A nanobody against a DUF4160 domain-containing protein

The target was a DUF4160 domain-containing protein from Cytophagaceae, or possibly one domain of it. Its site was a largely helical surface of mixed charged and nonpolar side chains, bordered by strand and loop residues.

Target sequence: MPKLLIYRAVWIFTIFGTDIFENRKHVHIGRKGTEQLCKVWLEPDVEMAKSGELSLSEQREVLQITVLYREELIQQWEQFLSGQKVEIIKIN

Starting nanobody sequence: EVQLVESGGRLVRTGGSLRLSCAASGLIFRRYPDSWFRQAPGKEREVVADIYFPSGVTWHADFVKGRFTISRDNAKNTVYLQMNSLKPEDTAVYYCARLTKIGHIPIDHWGQGTQVTVSS

Predicted starting complex, target first:
């Protein structure tokens, strides 16, 4: 279950290994200790799949970050599928 | 360098309509989100709406849903906010913003703002 991106030590973006069989690329976003607060689609465009318990303000923030780093996240998804090492992107 | 200039703010009556424009200049980053924010006197700045390129998917704050619509004209590099059914509570300075990045570093760009005043 690789971490892909860590935004200002707050938001942690991950892929679950079992999710690679799903046809639609996505990420799970959470915080330290709670890595599955919501699910966001990366394709065909960024879209909240499951907002979970996030406030509207939090939902907006995670969507903005996901849009900003969409291409990097898709590349990391593809690296994971091909068995390559996925480097974590840390945003301070 | 991205520069954002808002226009169209003015005095309108309750129930009226107004269209705000945000002209962007500089390098176009087609995948970056654009937003409208507002700030009333003595209050914190709050997000009004977002639009995402290229899909054109939008997000609107609950307090403006059904009344305000964000849109974008990519050929003119201009973002709009259509404001209908205006209320005195909508009185604020309205700002457009664009979130970009350099490398992995996020960069916020803000306009100078345009005043909207809604009279009873």

Residues were numbered sequentially along each chain, not by an antibody scheme. All structures, and the effect of every replacement, were inferred from computation rather than measured.

The starting nanobody served as the working design. The first design carried Tyr52→Glu in CDR2 and Lys101→Ile in CDR3. The tyrosine had rested on target Gln64 and Val67, while the lysine had lain against target Leu68 and Tyr69 and formed a salt bridge with Glu72. In the prediction, the variant seemed to bind far less strongly than the working design. It had no reliable pose, perhaps because a charge had been placed beside a valine and an ion pair removed.

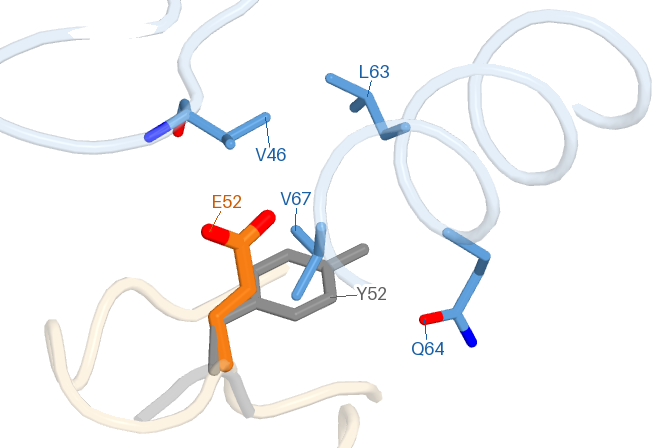
Tyr52→Glu overlaid on the earlier pose, with the old side chain gray, the new one orange, and target Val46, Leu63, Gln64 and Val67 blue. In every panel, a dashed line is a polar contact in that particular model; the text counts only contacts that most of the models share.

Binding was next evaluated for Tyr52→Met with Trp59→Asp, replacing rings that had touched target Gln64 and Val67, and target Arg60, respectively. The pair hurt predicted binding. No dependable contacts emerged, though the result suggested that a possible charge pair with the arginine did not make up for the lost aromatic surfaces.

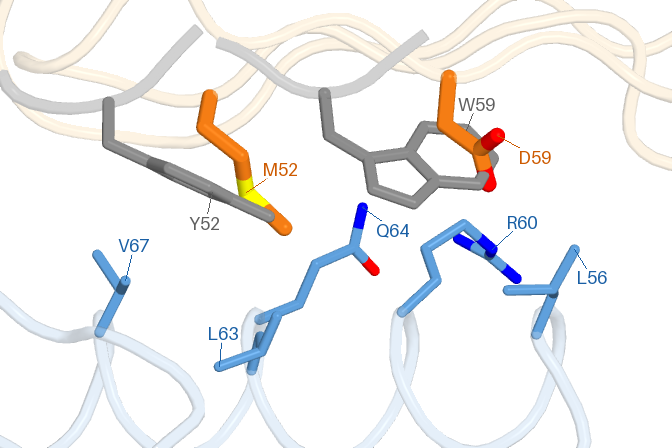
Tyr52→Met and Trp59→Asp, with target Leu56, Arg60, Leu63, Gln64 and Val67.

Another design combined Pro33→Ile in CDR1 with His104→Tyr in CDR3. The proline had met target Gln64, and the histidine had covered target Ile89 and Ile91 while its backbone hydrogen-bonded to Tyr69. Compared with the working design, the pair was predicted to preserve affinity, and it was not adopted. Tyr104 kept the histidine's contacts and Ile33 also reached target Val67, but losses elsewhere, at target Asp45, Arg60 and Leu68, may have offset that gain.

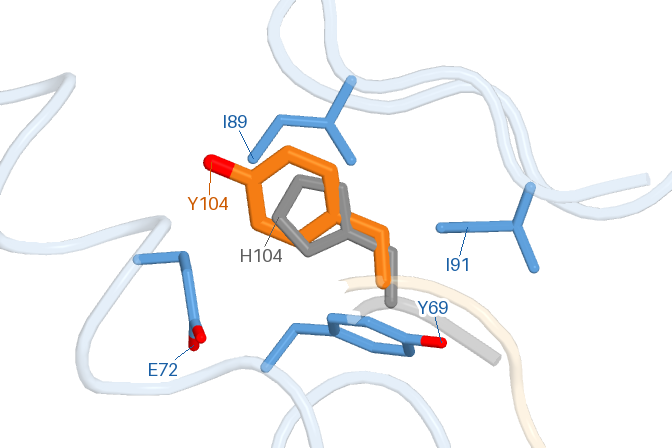
His104→Tyr, with target Tyr69, Glu72, Ile89 and Ile91.

Arg31→Thr and Pro106→Trp changed a CDR1 residue lying against target Glu71 and a CDR3 residue against target Ile91. For this binder, modelled association was strongly disfavored relative to the working design. It could not be placed with confidence. Tryptophan may have been too bulky, or the loop may have needed proline's rigidity, although losing the arginine could also have mattered.

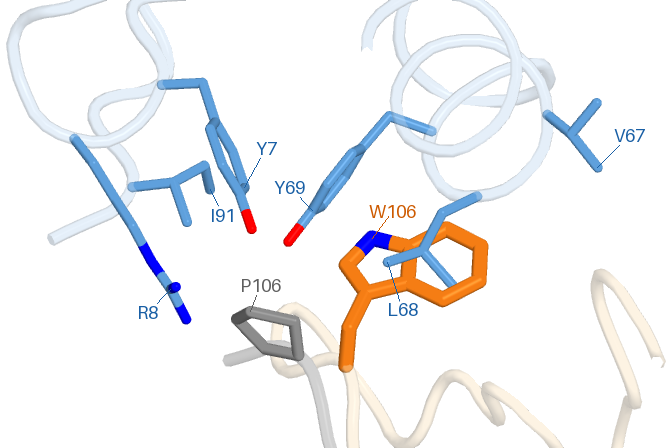
Pro106→Trp overlaid on the earlier pose, with target Tyr7, Arg8, Val67, Leu68, Tyr69 and Ile91.

Leu99→Tyr and Ile105→Pro both fell in CDR3, where the leucine had pressed on target Leu68 and the isoleucine had grazed target Tyr69. The computed verdict was a probably much worse binder, with no settled pose. A larger ring could have crowded the leucine-to-leucine contact, and proline could have distorted the loop.

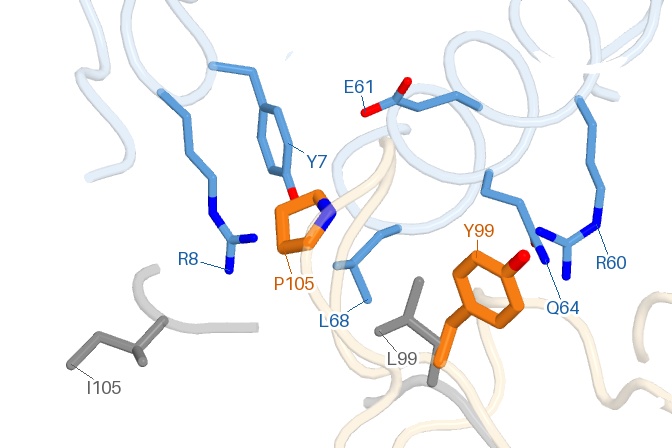
Leu99→Tyr and Ile105→Pro overlaid on the earlier pose, with target Tyr7, Arg8, Arg60, Glu61, Gln64 and Leu68.

The binder was then altered by Pro33→Asp and Tyr52→Trp. Both old residues had touched target Gln64, and the tyrosine Val67 as well. The predicted grip was greatly loosened. No trustworthy pose remained, possibly because this stretch of helix accommodated added charge or bulk poorly.

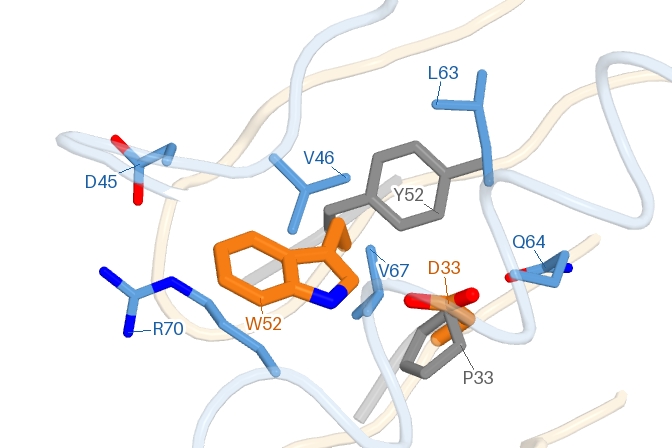
Pro33→Asp and Tyr52→Trp overlaid on the earlier pose, with target Asp45, Val46, Leu63, Gln64, Val67 and Arg70.

Arg31→Tyr and His104→Leu replaced the arginine on target Glu71 and the histidine on target Ile89 and Ile91. In the model, this variant appeared to bind more strongly, and it became the working design. Tyr31 only brushed target Val67 and Glu71. Leu104 kept the backbone hydrogen bond and nestled against target Tyr69, Glu72 and Ile89. Elsewhere, binder Ser35 gained a hydrogen bond to target Gln64, and binder Tyr52 and Pro54 reached target Leu63 and Asp45, respectively. Leucine plausibly suited its largely nonpolar patch, but neither replacement was tested alone.

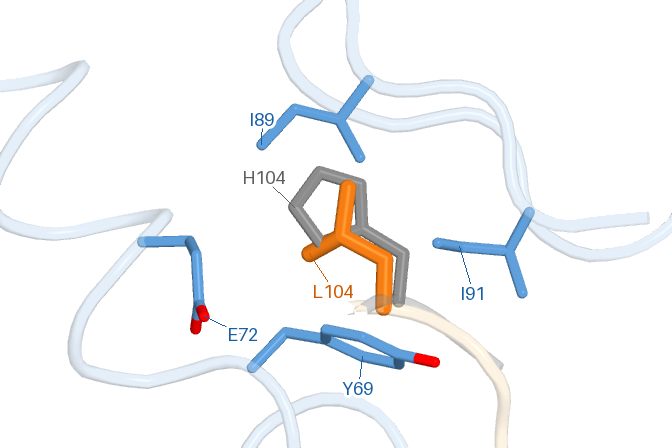
His104→Leu, with target Tyr69, Glu72, Ile89 and Ile91.

On this background, Leu104→His reverted the residue touching target Tyr69, Glu72 and Ile89, and Pro106→Met changed the one on target Ile91. When evaluated, the pair severely hurt predicted binding and gave no reliable pose. Since histidine had been compatible with the starting complex, the result hinted that the proline helped to shape CDR3.

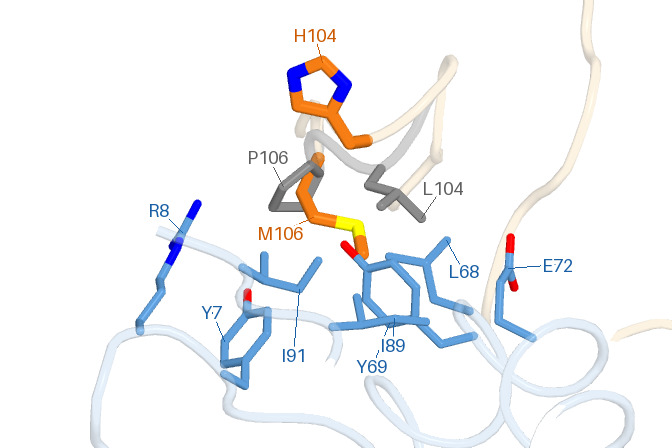
Leu104→His and Pro106→Met overlaid on the earlier pose, with target Tyr7, Arg8, Leu68, Tyr69, Glu72, Ile89 and Ile91.

Ser35→Phe came with Lys101→Arg. The serine had hydrogen-bonded to target Arg60 and Gln64, and the lysine had engaged target Tyr69, Glu72 and Leu68, including the leucine's backbone. The pair was predicted to reduce affinity sharply compared with the working design. New contacts could not be assigned. Phenylalanine could not supply serine's side-chain hydrogen bonds, and arginine, although still positive, may have fitted differently from lysine.

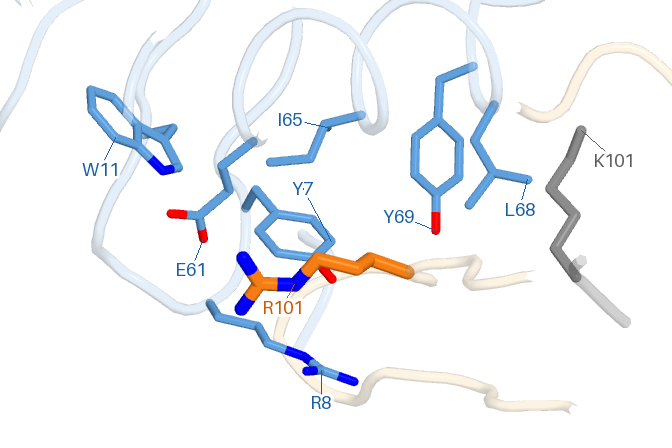
Lys101→Arg overlaid on the earlier pose, with target Tyr7, Arg8, Trp11, Glu61, Ile65, Leu68 and Tyr69.

Pro33→Val and Leu104→Tyr replaced the proline on target Gln64 and Val67 and the leucine on target Tyr69, Glu72 and Ile89. Computed association was disfavored relative to the working design. Val33 kept the proline's partners, while Tyr104 held the backbone bond but shifted its packing from target Tyr69 to Ile91. Hydrogen bonds from binder Ser35 to target Gln64 and from binder Lys101 to target Leu68 disappeared, perhaps outweighing new polar contacts with target Arg70 and Glu71.

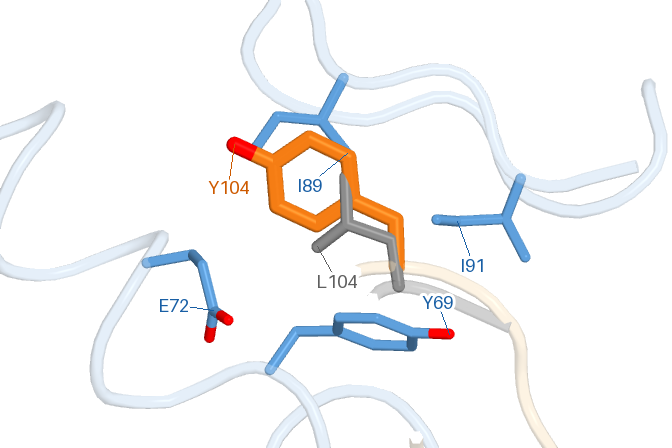
Leu104→Tyr, with target Tyr69, Glu72, Ile89 and Ile91.

Tyr52→Gln and Leu104→Phe exchanged the ring spanning target Leu63, Gln64 and Val67 and the leucine beside target Tyr69, Glu72 and Ile89. The prediction marked this as probably a far poorer binder. Without a credible pose the cause was uncertain, but glutamine may have been too polar for its patch, or phenylalanine the wrong shape.

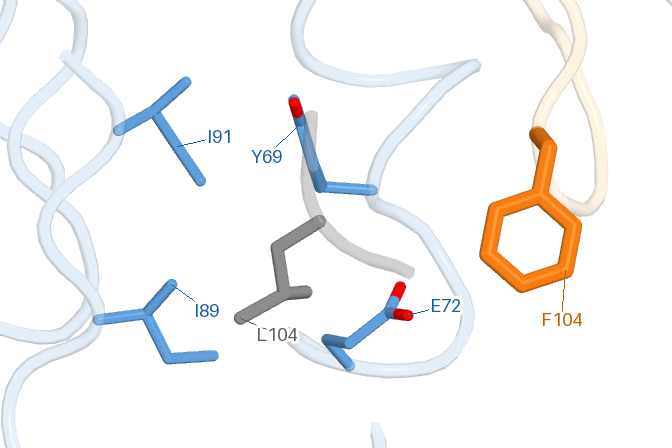
Leu104→Phe overlaid on the earlier pose, with target Tyr69, Glu72, Ile89 and Ile91.

The binder was next altered by Tyr52→Leu and Asp108→Tyr. The tyrosine had covered target Leu63, Gln64 and Val67, whereas the CDR3 aspartate had made no steady contact. The predicted grip was greatly tightened, and both replacements entered the working design. Leu52 rested on target Val67 alone, and Tyr108 merely skimmed target Gln64. Binder Pro54 left target Asp45, but binder Arg30 formed a salt bridge with target Glu71, and binder Tyr31 settled on target Val67 and hydrogen-bonded to Arg70. The compact leucine may have let CDR1 seat more closely, although removing the aspartate's charge could also have contributed.

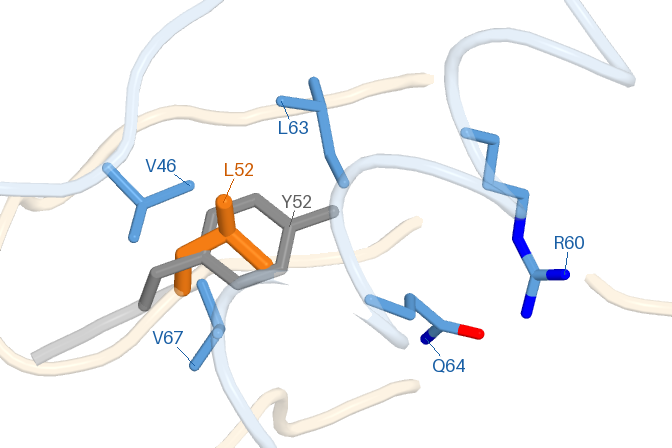
Tyr52→Leu, with target Val46, Arg60, Leu63, Gln64 and Val67.

Ser55→Met and Leu99→His changed the residues against target Asp45 and Leu68, respectively. As modelled, the variant seemed to bind far less strongly than the working design. Both new residues kept those partners, and only the contact of binder Tyr31 with target Glu71 was lost, so the contacts explained little. Polar histidine may have been a poor match for the target's leucine.

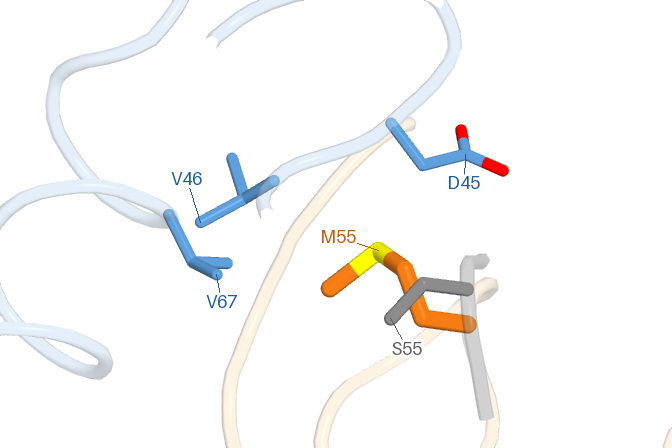
Ser55→Met, with target Asp45, Val46 and Val67.

Binding was also evaluated for Tyr31→Trp with Pro33→Ser. The tyrosine had lain across target Val67, Arg70 and Glu71, and the proline against target Gln64. The pair neither helped nor hurt predicted binding and was not kept. Trp31 extended to target Asp45 but lacked the hydrogen bond to Arg70. Ser33 hydrogen-bonded to target Gln64 as binder Asp50 ceased to, suggesting that gains and losses roughly cancelled.

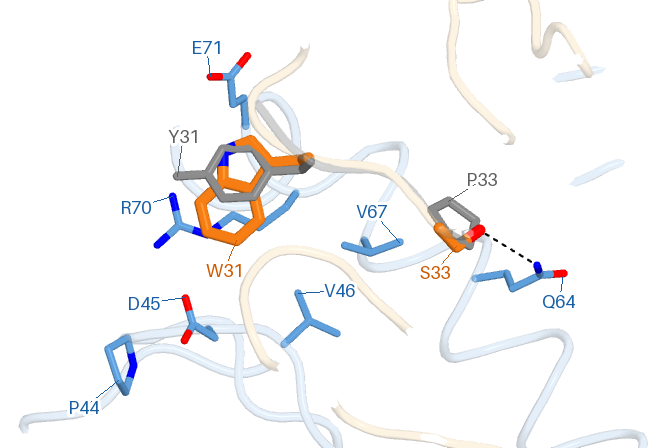
Tyr31→Trp and Pro33→Ser, with target Pro44, Asp45, Val46, Gln64, Val67, Arg70 and Glu71.

Leu99→Val and Thr100→Val changed neighbors facing target Leu68, which the leucine had touched firmly and the threonine only lightly. By prediction, this was probably a much worse binder. Both valines retained those contacts, but binder Lys101 lost its hydrogen bond to the target backbone and binder Pro106 left target Ile91. The shorter side chain at position 99 may have shifted CDR3.

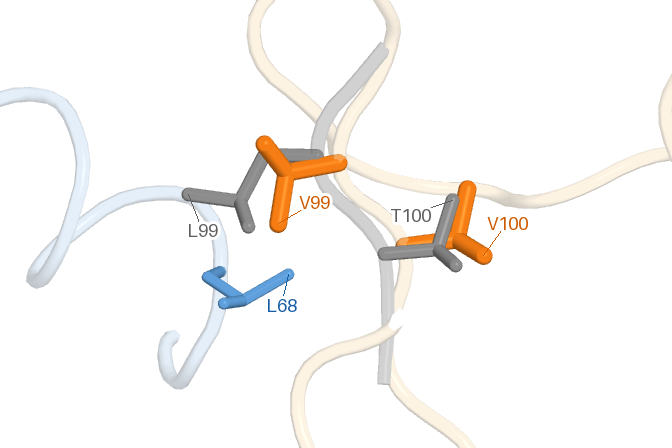
Leu99→Val and Thr100→Val, with target Leu68.

Tyr31→Arg and Leu52→Tyr restored starting residues in place of the tyrosine on target Val67, Arg70 and Glu71 and the leucine on target Val67. Compared with the working design, the pair was predicted to reduce affinity. Arg31 formed a salt bridge with target Asp45 but lay near the like charge of target Arg70, while Tyr52 covered target Gln64 and Val67. Repulsion, and the loss of the salt bridge between binder Arg30 and target Glu71, probably contributed.

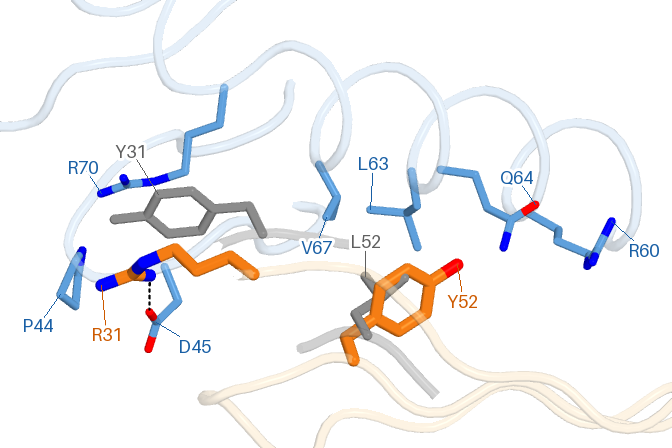
Tyr31→Arg and Leu52→Tyr, with target Pro44, Asp45, Arg60, Leu63, Gln64, Val67 and Arg70.

The best design overall carried Arg31→Tyr, Tyr52→Leu, His104→Leu and Asp108→Tyr. It was predicted to bind far better than the start, with an interface modelled at moderate confidence.

Final nanobody sequence: EVQLVESGGRLVRTGGSLRLSCAASGLIFRYYPDSWFRQAPGKEREVVADILFPSGVTWHADFVKGRFTISRDNAKNTVYLQMNSLKPEDTAVYYCARLTKIGLIPIYHWGQGTQVTVSS

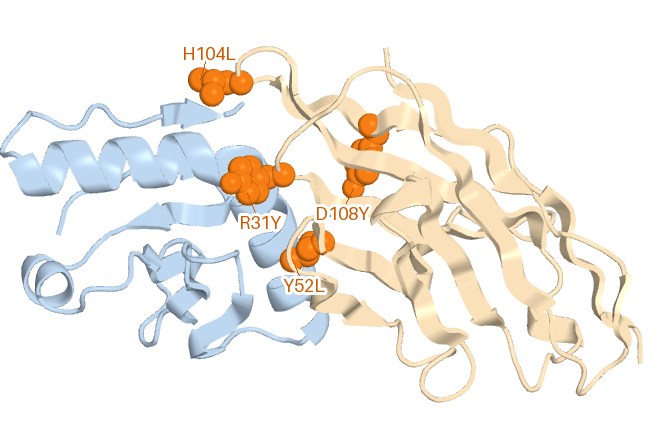
The whole final complex, with the target pale blue, the binder pale orange, and side chains that differ from the start as orange spheres.

The predictions favored moderately sized nonpolar side chains on the target's hydrophobic patches: binder Leu52 on Val67, Leu99 on Leu68, Leu104 on Tyr69 and Ile89, and Pro106 on Ile91. They also favored tyrosine or tryptophan at binder position 31, across target Val67, Arg70 and Glu71. Around this core, binder Arg30, Asp50 and Lys101 paired with the opposite charges of target Glu71, Arg60 and Glu72, respectively, while binder Val47 and Trp59 lay against target Arg60 and the small binder Ser35 hydrogen-bonded to target Gln64. Binder position 33 appeared to tolerate some uncharged alternatives.

The predictions disfavored designs with glutamate, glutamine, methionine or tryptophan at binder position 52, those with aspartate at 33, and those that gave up Ser35, Trp59, Leu99, Lys101 or Pro106. Because replacements always came in pairs, each preference at a single position remained an inference.